# Minibinder substitutions against an IS110 family transposase

The target is an IS110 family transposase from Actinomycetes.

Target sequence: MHKDTDPAVIVGIDTHADTHHLAVITSYGRPLVDLKIPATPAGYRQALDTITKYPRVDKVGIECTGSYGAGITREFTAAGYRVVEVNRPNKFDRRRQGKTDQFDAYVAAEAVLSGRATAIPKSNDGLVQSLRVLRTTRTSAVRDRTATINQITTMLVAGPDNLREKYRGLTTAKLITTLAATRPPAEPITASESTAVALRLLARRYKFLNEQATDLTHQITRLLKEHAPALMDVYGAGPDSIAQLLITAGDNPERLRSERHFAALAGASPIPASSGKTNRHRLNRGGDRQANSALHRIILVRMHYEQRTRDYVERRIDEGKSKREIMRCLKRYLARELFPLIVATLKPVQSRSSA

Starting binder: MLSEDDRELLEKVRDLLRRRGFNFAKFRISSLLRSQRNNKDLEEELGFIFKFLLETAPDEIDEDEEVQDFFFELSSVFFRKGFFFFFFDFF

The two are predicted to dock like this:
Amino acid sequence: MHKDTDPAVIVGIDTHADTHHLAVITSYGRPLVDLKIPATPAGYRQALDTITKYPRVDKVGIECTGSYGAGITREFTAAGYRVVEVNRPNKFDRRRQGKTDQFDAYVAAEAVLSGRATAIPKSNDGLVQSLRVLRTTRTSAVRDRTATINQITTMLVAGPDNLREKYRGLTTAKLITTLAATRPPAEPITASESTAVALRLLARRYKFLNEQATDLTHQITRLLKEHAPALMDVYGAGPDSIAQLLITAGDNPERLRSERHFAALAGASPIPASSGKTNRHRLNRGGDRQANSALHRIILVRMHYEQRTRDYVERRIDEGKSKREIMRCLKRYLARELFPLIVATLKPVQSRSSA
Amino acid sequence: MLSEDDRELLEKVRDLLRRRGFNFAKFRISSLLRSQRNNKDLEEELGFIFKFLLETAPDEIDEDEEVQDFFFELSSVFFRKGFFFFFFDFF
Repeated sequence: MHKDTDPAVIVGIDTHADTHHLAVITSYGRPLVDLKIPATPAGYRQALDTITKYPRVDKVGIECTGSYGAGITREFTAAGYRVVEVNRPNKFDRRRQGKTDQFDAYVAAEAVLSGRATAIPKSNDGLVQSLRVLRTTRTSAVRDRTATINQITTMLVAGPDNLREKYRGLTTAKLITTLAATRPPAEPITASESTAVALRLLARRYKFLNEQATDLTHQITRLLKEHAPALMDVYGAGPDSIAQLLITAGDNPERLRSERHFAALAGASPIPASSGKTNRHRLNRGGDRQANSALHRIILVRMHYEQRTRDYVERRIDEGKSKREIMRCLKRYLARELFPLIVATLKPVQSRSSA
Repeated sequence: MLSEDDRELLEKVRDLLRRRGFNFAKFRISSLLRSQRNNKDLEEELGFIFKFLLETAPDEIDEDEEVQDFFFELSSVFFRKGFFFFFFDFF
């Protein structure tokens, strides 16, 4: 029977397309075992069988968790181990000590032991991965749609006077619809004709990208209604904002231990030093900034359409509070509101076999 | 139609956008200030500008208090006009 007094071990895994190498060290850095496995489900089970002999595994450091190591990362995470991502070793260290998969596995374990490897792998399965793929594609379509309207605007501002006057006064939506329906010459000769051809093509591109963004929003909405209905009931929270918050939270599960940790993850805590200072320890991952933006967008909707939020803002202004302080407070309250719903949505659900 | 208060606020927003290098959004606000629109068209175009700004400046919202104030003030035009957000599905 193994007891809590047994020393913890650390596992390092070097990954390649067809094989992986696993190494186990003590908490003081002494080698215990290593083995080579095929990069297959059977190999992953062999790796798990090897480390289950150790009653206390602190962390498992895996190289390339999003690529070559994705499969073994999934298996070890599902088995309940704490996986951290290991970056490839320094080139000087590898050249000086030779290059073997066995050596690299021990280096991965040592990176975990020393605290150099702390990054949590992104989830590649389930709801979070589905949302990430759909939202990433939607974000690209939205970015390209924005670039397209910028091009249309630039051509109209700097283009032939007759075209600019023809479309003056239209809303942006009406402009797109009108330009897409034009019939410029098939073989333009003048600059004005060539501009008309380009404007039609850009307007049609805008519509196509808009359709993609809409379709992707519908797919995200369907998944959220099925898997996160309580979040979909949060006033002011739309499918894009909810998806981003779930992606950020799902990519940072250790930051969901308390409401305070989640608020910090979403940038809803005071940020006295991050503005105007270069501090690498305070550089946020892209998800942190996008999560904060999601909170901000929810608050903007609430400030216009939710009576309790409007009453709060009016009261705080009467008390002499700044707009910045009010927004910061609203984001903190929102993070408190969202935290239990996000945790409930991301809580592991036991697999149910009902054949 | 924009009220005199709304026009003054949008002029302040345009000046902030100029200082921050958001020239496309500045251009759209300048166009809005010059044009006459019925309330439906006004709501639609302000909604487009708002959505565009949120798409182009998401990182600045977290890091720059002046940009945060800008979004807060821009949203107040929607509130005073009673405009509904056409781009709700974006959020």

All structures and binding effects here are computed rather than measured, and may be mistaken.

## Round 1: threonine in place of Asp41, arginine in place of Phe83

In the starting design, the first reference, binder Asp41 in helix 3 rests on target Thr171 and pairs with Lys174. Binder loop residue Phe83 grazes target Tyr305.

Relative to the reference, predicted binding deteriorates, and neither substitution is kept. Thr41 only brushes Thr171, while Arg83 stays peripheral. Losing the salt bridge may contribute.

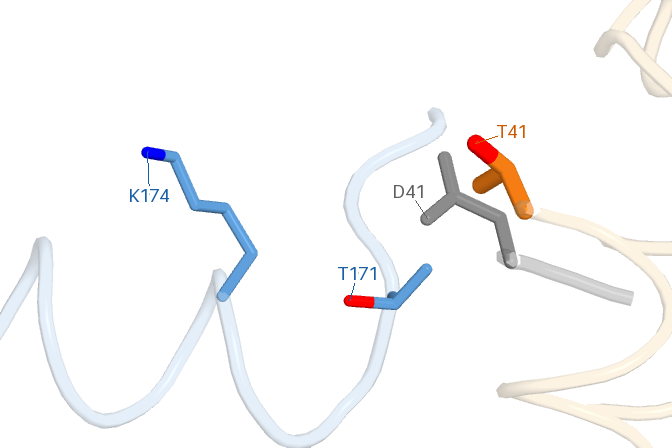
Threonine (orange) in place of Asp41 (gray), with target Thr171 and Lys174 (blue). In every panel, a dashed line is a polar contact in that particular model; the text goes by what most predictions agree on, which may be fewer bonds.

## Round 2: serine in place of Glu55, valine in place of Thr56, tyrosine in place of Phe79

In binder helix 3, Glu55 contacts target Val142 and pairs with Arg145, while Thr56 meets target Thr146. In helix 4, Phe79 lies against target His304 and Arg310.

This is probably a better binder, by prediction, and becomes the reference. Ser55 hydrogen-bonds to Thr146, which Val56 only skims, and Tyr79 contacts target His304 and Tyr305. A short hydroxyl side chain may suit the target threonine, though no substitution is isolated.

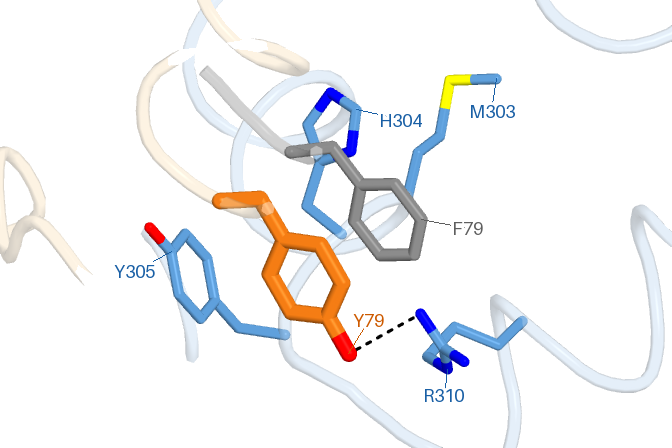
Tyrosine in place of Phe79, with target Met303, His304, Tyr305 and Arg310.

## Round 3: valine in place of Phe71, tyrosine in place of Phe90

Binder Phe71 in helix 4 grazes target Leu300, and loop residue Phe90 skims target Arg138, Asp240 and Arg297.

When these substitutions enter the reference, predicted binding declines sharply, and both are dropped. The new residues remain marginal, so the contacts explain little. Smaller valine might weaken the binder's own packing.

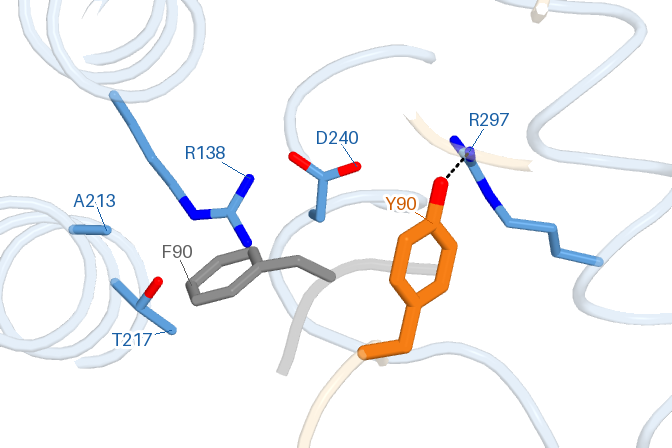
Tyrosine in place of Phe90, with target Arg138, Asp240 and Arg297.

## Round 4: threonine in place of Ser31, tyrosine in place of Glu65, alanine in place of Ser75

Binder Ser31 in helix 2 brushes target Gly169. In helix 4, Glu65 forms a salt bridge with target Arg324, and Ser75 hydrogen-bonds to target His304.

Modelled binding deteriorates greatly against the reference, which stands. Thr31 has no steady contact, Tyr65 lies against target His281 and Arg324, and Ala75 scarcely reaches the target. Removing both a charge pair and a hydrogen bond plausibly outweighs the aromatic contact.

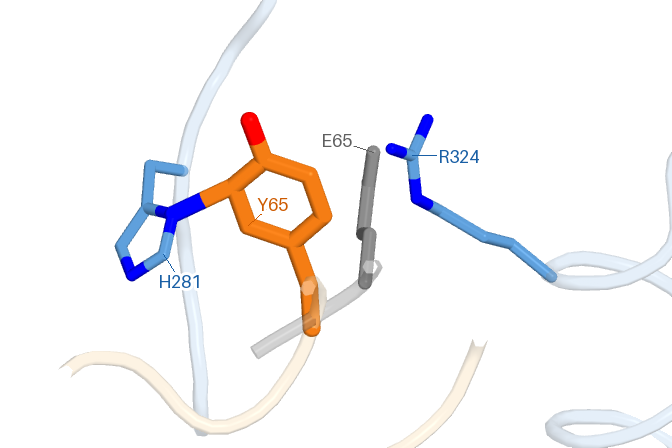
Tyrosine in place of Glu65, with target His281 and Arg324 and the old binder overlaid on the new pose.

## Round 5: serine in place of Phe27, phenylalanine in place of Gln68

Binder Phe27 in helix 2 covers target Thr153 and Val157, while Gln68 in helix 4 meets target His296.

The prediction is a much worse binder, so neither substitution stays. Phe68 adds contacts with target Lys323, Arg324 and Met327, but Ser27 hardly reaches Thr153. Uncovering that nonpolar patch may cost more than the new ring supplies.

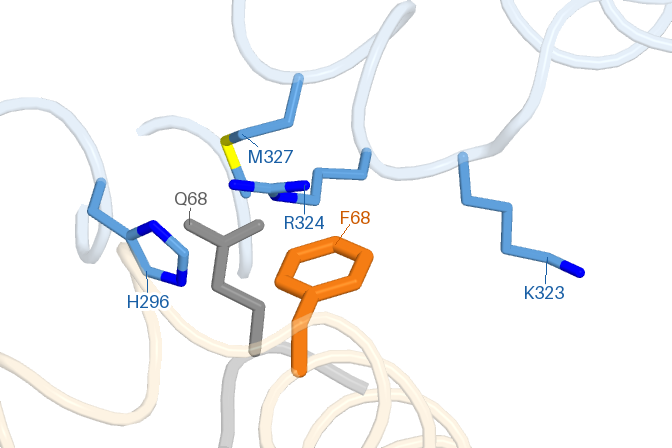
Phenylalanine in place of Gln68, with target His296, Lys323, Arg324 and Met327.

## Round 6: aspartate in place of Glu63, alanine in place of Phe88, glutamate in place of Phe90

Binder Glu63 in helix 3 grazes target Arg289. In the binder's tail, Phe88 contacts target Gly236 and Val301, and Phe90 is peripheral.

With these substitutions, predicted binding holds about steady, and the reference stays. Asp63 pairs with Arg289, Ala88 loses contact, and Glu90 brushes target Arg138. Either the two rings are dispensable or the salt bridge compensates.

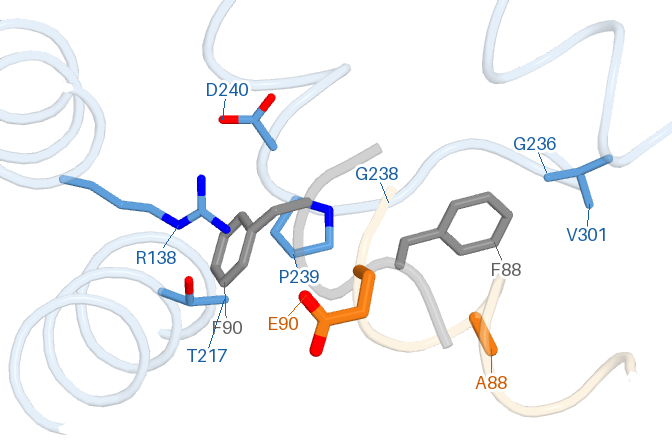
Glutamate in place of Phe90 and alanine in place of Phe88, with target Arg138, Gly236, Asp240 and Val301.

## Round 7: glutamate in place of Phe24, valine in place of Ser31, leucine in place of Phe91

Binder Phe24 in helix 2 sits against target Ile149 and Thr172, its backbone bonded to Asn150. Binder Ser31 brushes target Gly169, and terminal Phe91 meets target Arg297.

Relative to the reference, computed binding deteriorates severely, and the set is discarded. No reliable pose emerges, so new contacts cannot be read. Placing a charge against nonpolar Ile149 is one possible cause.

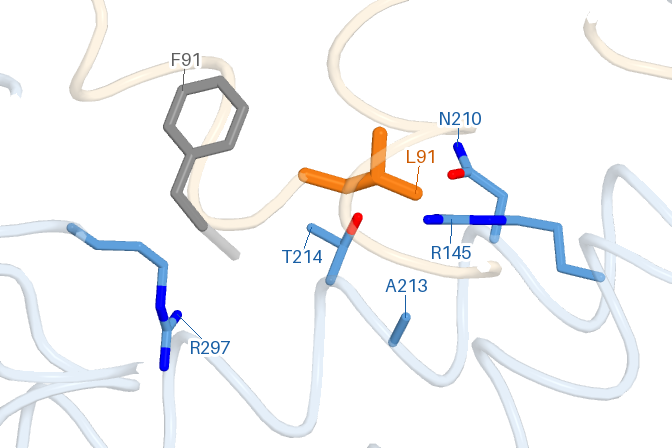
Leucine in place of Phe91, overlaid on the earlier pose, with target Arg145, Thr214 and Arg297.

## Round 8: aspartate in place of Glu65, asparagine in place of Phe85

Binder Glu65 pairs with target Arg324, and loop residue Phe85 leans on target Tyr305.

This is probably a worse binder in the model, and it is set aside. Asp65 keeps the salt bridge, whereas Asn85 has no stable contact, suggesting that the lost aromatic packing matters more.

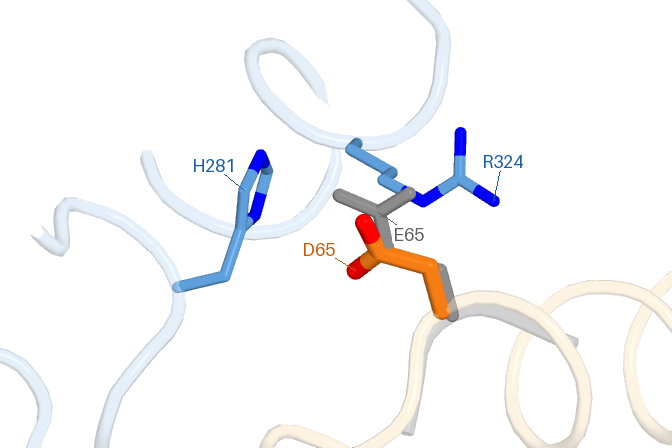
Aspartate in place of Glu65, with target His281 and Arg324.

## Round 9: tyrosine in place of Phe27 and of Phe48, serine in place of Asp69

Binder Phe27 covers target Thr153 and Val157, Phe48 in helix 3 meets target Thr172 and Ala173, and Asp69 in helix 4 pairs with target Lys323.

When these enter the reference, predicted binding declines, and none is retained. Tyr27 keeps both contacts, Tyr48 keeps only Thr172, and Ser69 disengages. The missing salt bridge is a plausible cause, though burying hydroxyls could also cost.

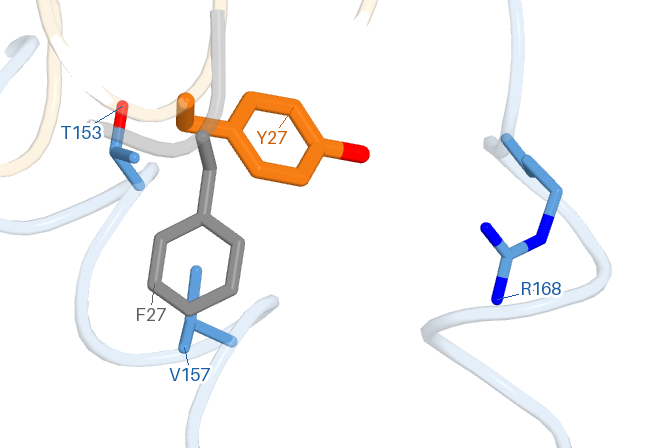
Tyrosine in place of Phe27, with target Thr153, Val157 and Arg168.

## Round 10: tyrosine in place of Phe24, serine in place of Pro58

Binder Phe24 contacts target Ile149, Asn150 and Thr172, while Pro58 in helix 3 grazes target Ser293.

Predicted binding improves greatly, making this the new reference. Tyr24 preserves the old contacts and adds a hydrogen bond to Thr172, so its hydroxyl appears well placed. Ser58 stays marginal, but removing proline could steady the helix, so either substitution may contribute.

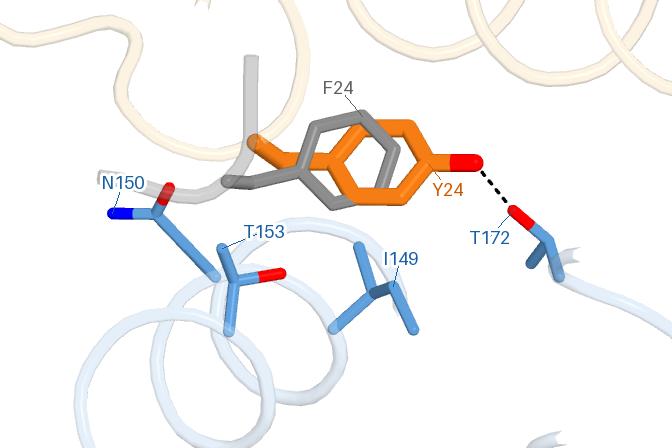
Tyrosine in place of Phe24, with target Ile149, Asn150, Thr153 and Thr172.

## Round 11: alanine in place of Phe48, glutamate in place of Phe90

Binder Phe48 now contacts target Thr172, Ala173 and Tyr206, while Phe90 skims target Arg138 and Asp240.

The change is predicted to be roughly neutral and is not carried forward. Ala48 retains only Thr172. Glu90 pairs with target Arg145 and bonds through its backbone to target Arg297, perhaps offsetting the lost packing.

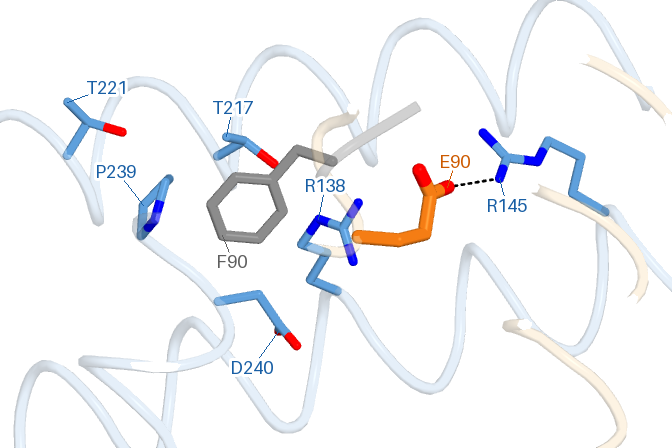
Glutamate in place of Phe90, with target Arg138, Arg145 and Asp240.

## Round 12: phenylalanine in place of Glu63 and of Tyr79

Binder Glu63 now forms a salt bridge with target Arg289. Binder Tyr79 lies against target His304 and Tyr305 and hydrogen-bonds to Arg310.

With both introduced, modelled binding declines steeply, and the reference stands. The pose shifts, with Phe63 on target Ser293 and His296, and Phe79 on His304 and Arg310. The two lost polar interactions may have helped orient the binder.

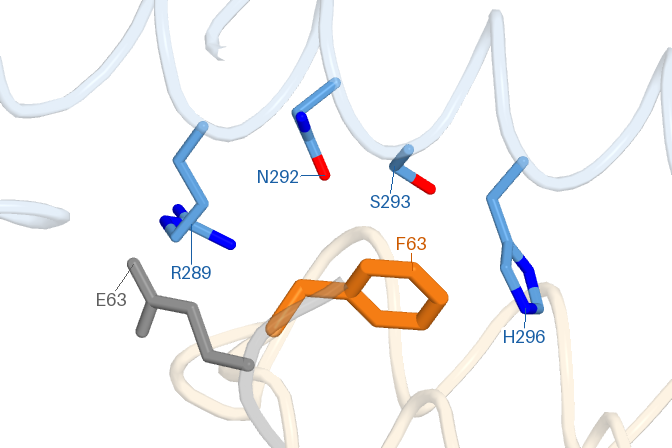
Phenylalanine in place of Glu63, with target Arg289, Ser293 and His296 and the old binder overlaid on the new pose.

## Round 13: aspartate in place of Glu45, serine in place of Glu73

Binder Glu45 in helix 3 rests on target Thr171 and hydrogen-bonds to both the backbone and side chain of Thr172. Binder Glu73 in helix 4 grazes target Lys323.

Relative to the reference, predicted binding deteriorates, and both are dropped. Asp45 keeps the backbone bond but loses the side-chain one, and Ser73 has no steady contact. Aspartate may be too short, though losing negative charge near Lys323 could also matter.

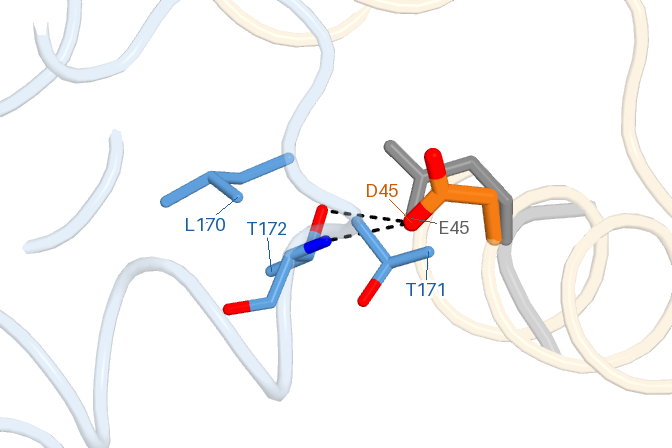
Aspartate in place of Glu45, with target Leu170, Thr171 and Thr172.

## The resulting design

The best design overall comes from round 10. It carries Tyr24, Ser55, Val56, Ser58 and Tyr79 and is predicted to bind far better than the start, with a confidently modelled interface.

Final binder: MLSEDDRELLEKVRDLLRRRGFNYAKFRISSLLRSQRNNKDLEEELGFIFKFLLSVASDEIDEDEEVQDFFFELSSVFYRKGFFFFFFDFF

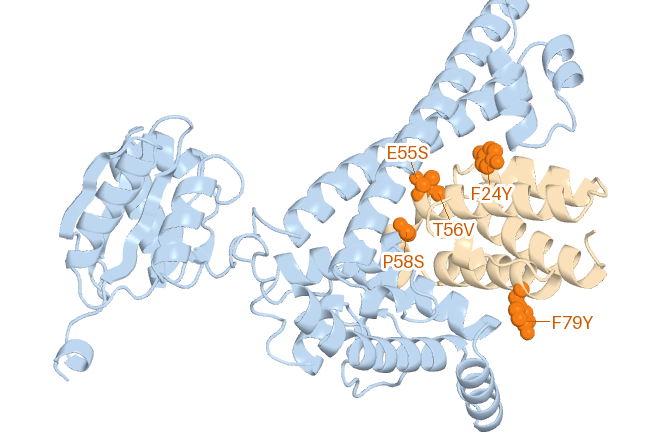
The final complex, with the target pale blue, the binder pale orange and substituted side chains as orange spheres.

## What the predictions favor

Every round combines substitutions, so preferences at single positions are inferences. The predictions favor binder rings on exposed target patches: tyrosine at 24 against Ile149 and Thr172, phenylalanine at 27 over Thr153 and Val157, tyrosine at 79 beside His304 and Arg310, and phenylalanine at 85 on Tyr305.

They also favor acids at binder positions 41, 63, 65 and 69, near target Lys174, Arg289, Arg324 and Lys323 respectively. Hydrogen bonds appear to need suitable reach: glutamate at 45 for target Thr172, and serine at 55 and 75 for target Thr146 and His304.

The binder's rings at 48, 88 and 90 seem more negotiable. The predictions argue against replacing the rings at 24, 27 or 85 with small polar or charged residues, shortening Glu45, or exchanging paired acids for neutral side chains, even when these add packing.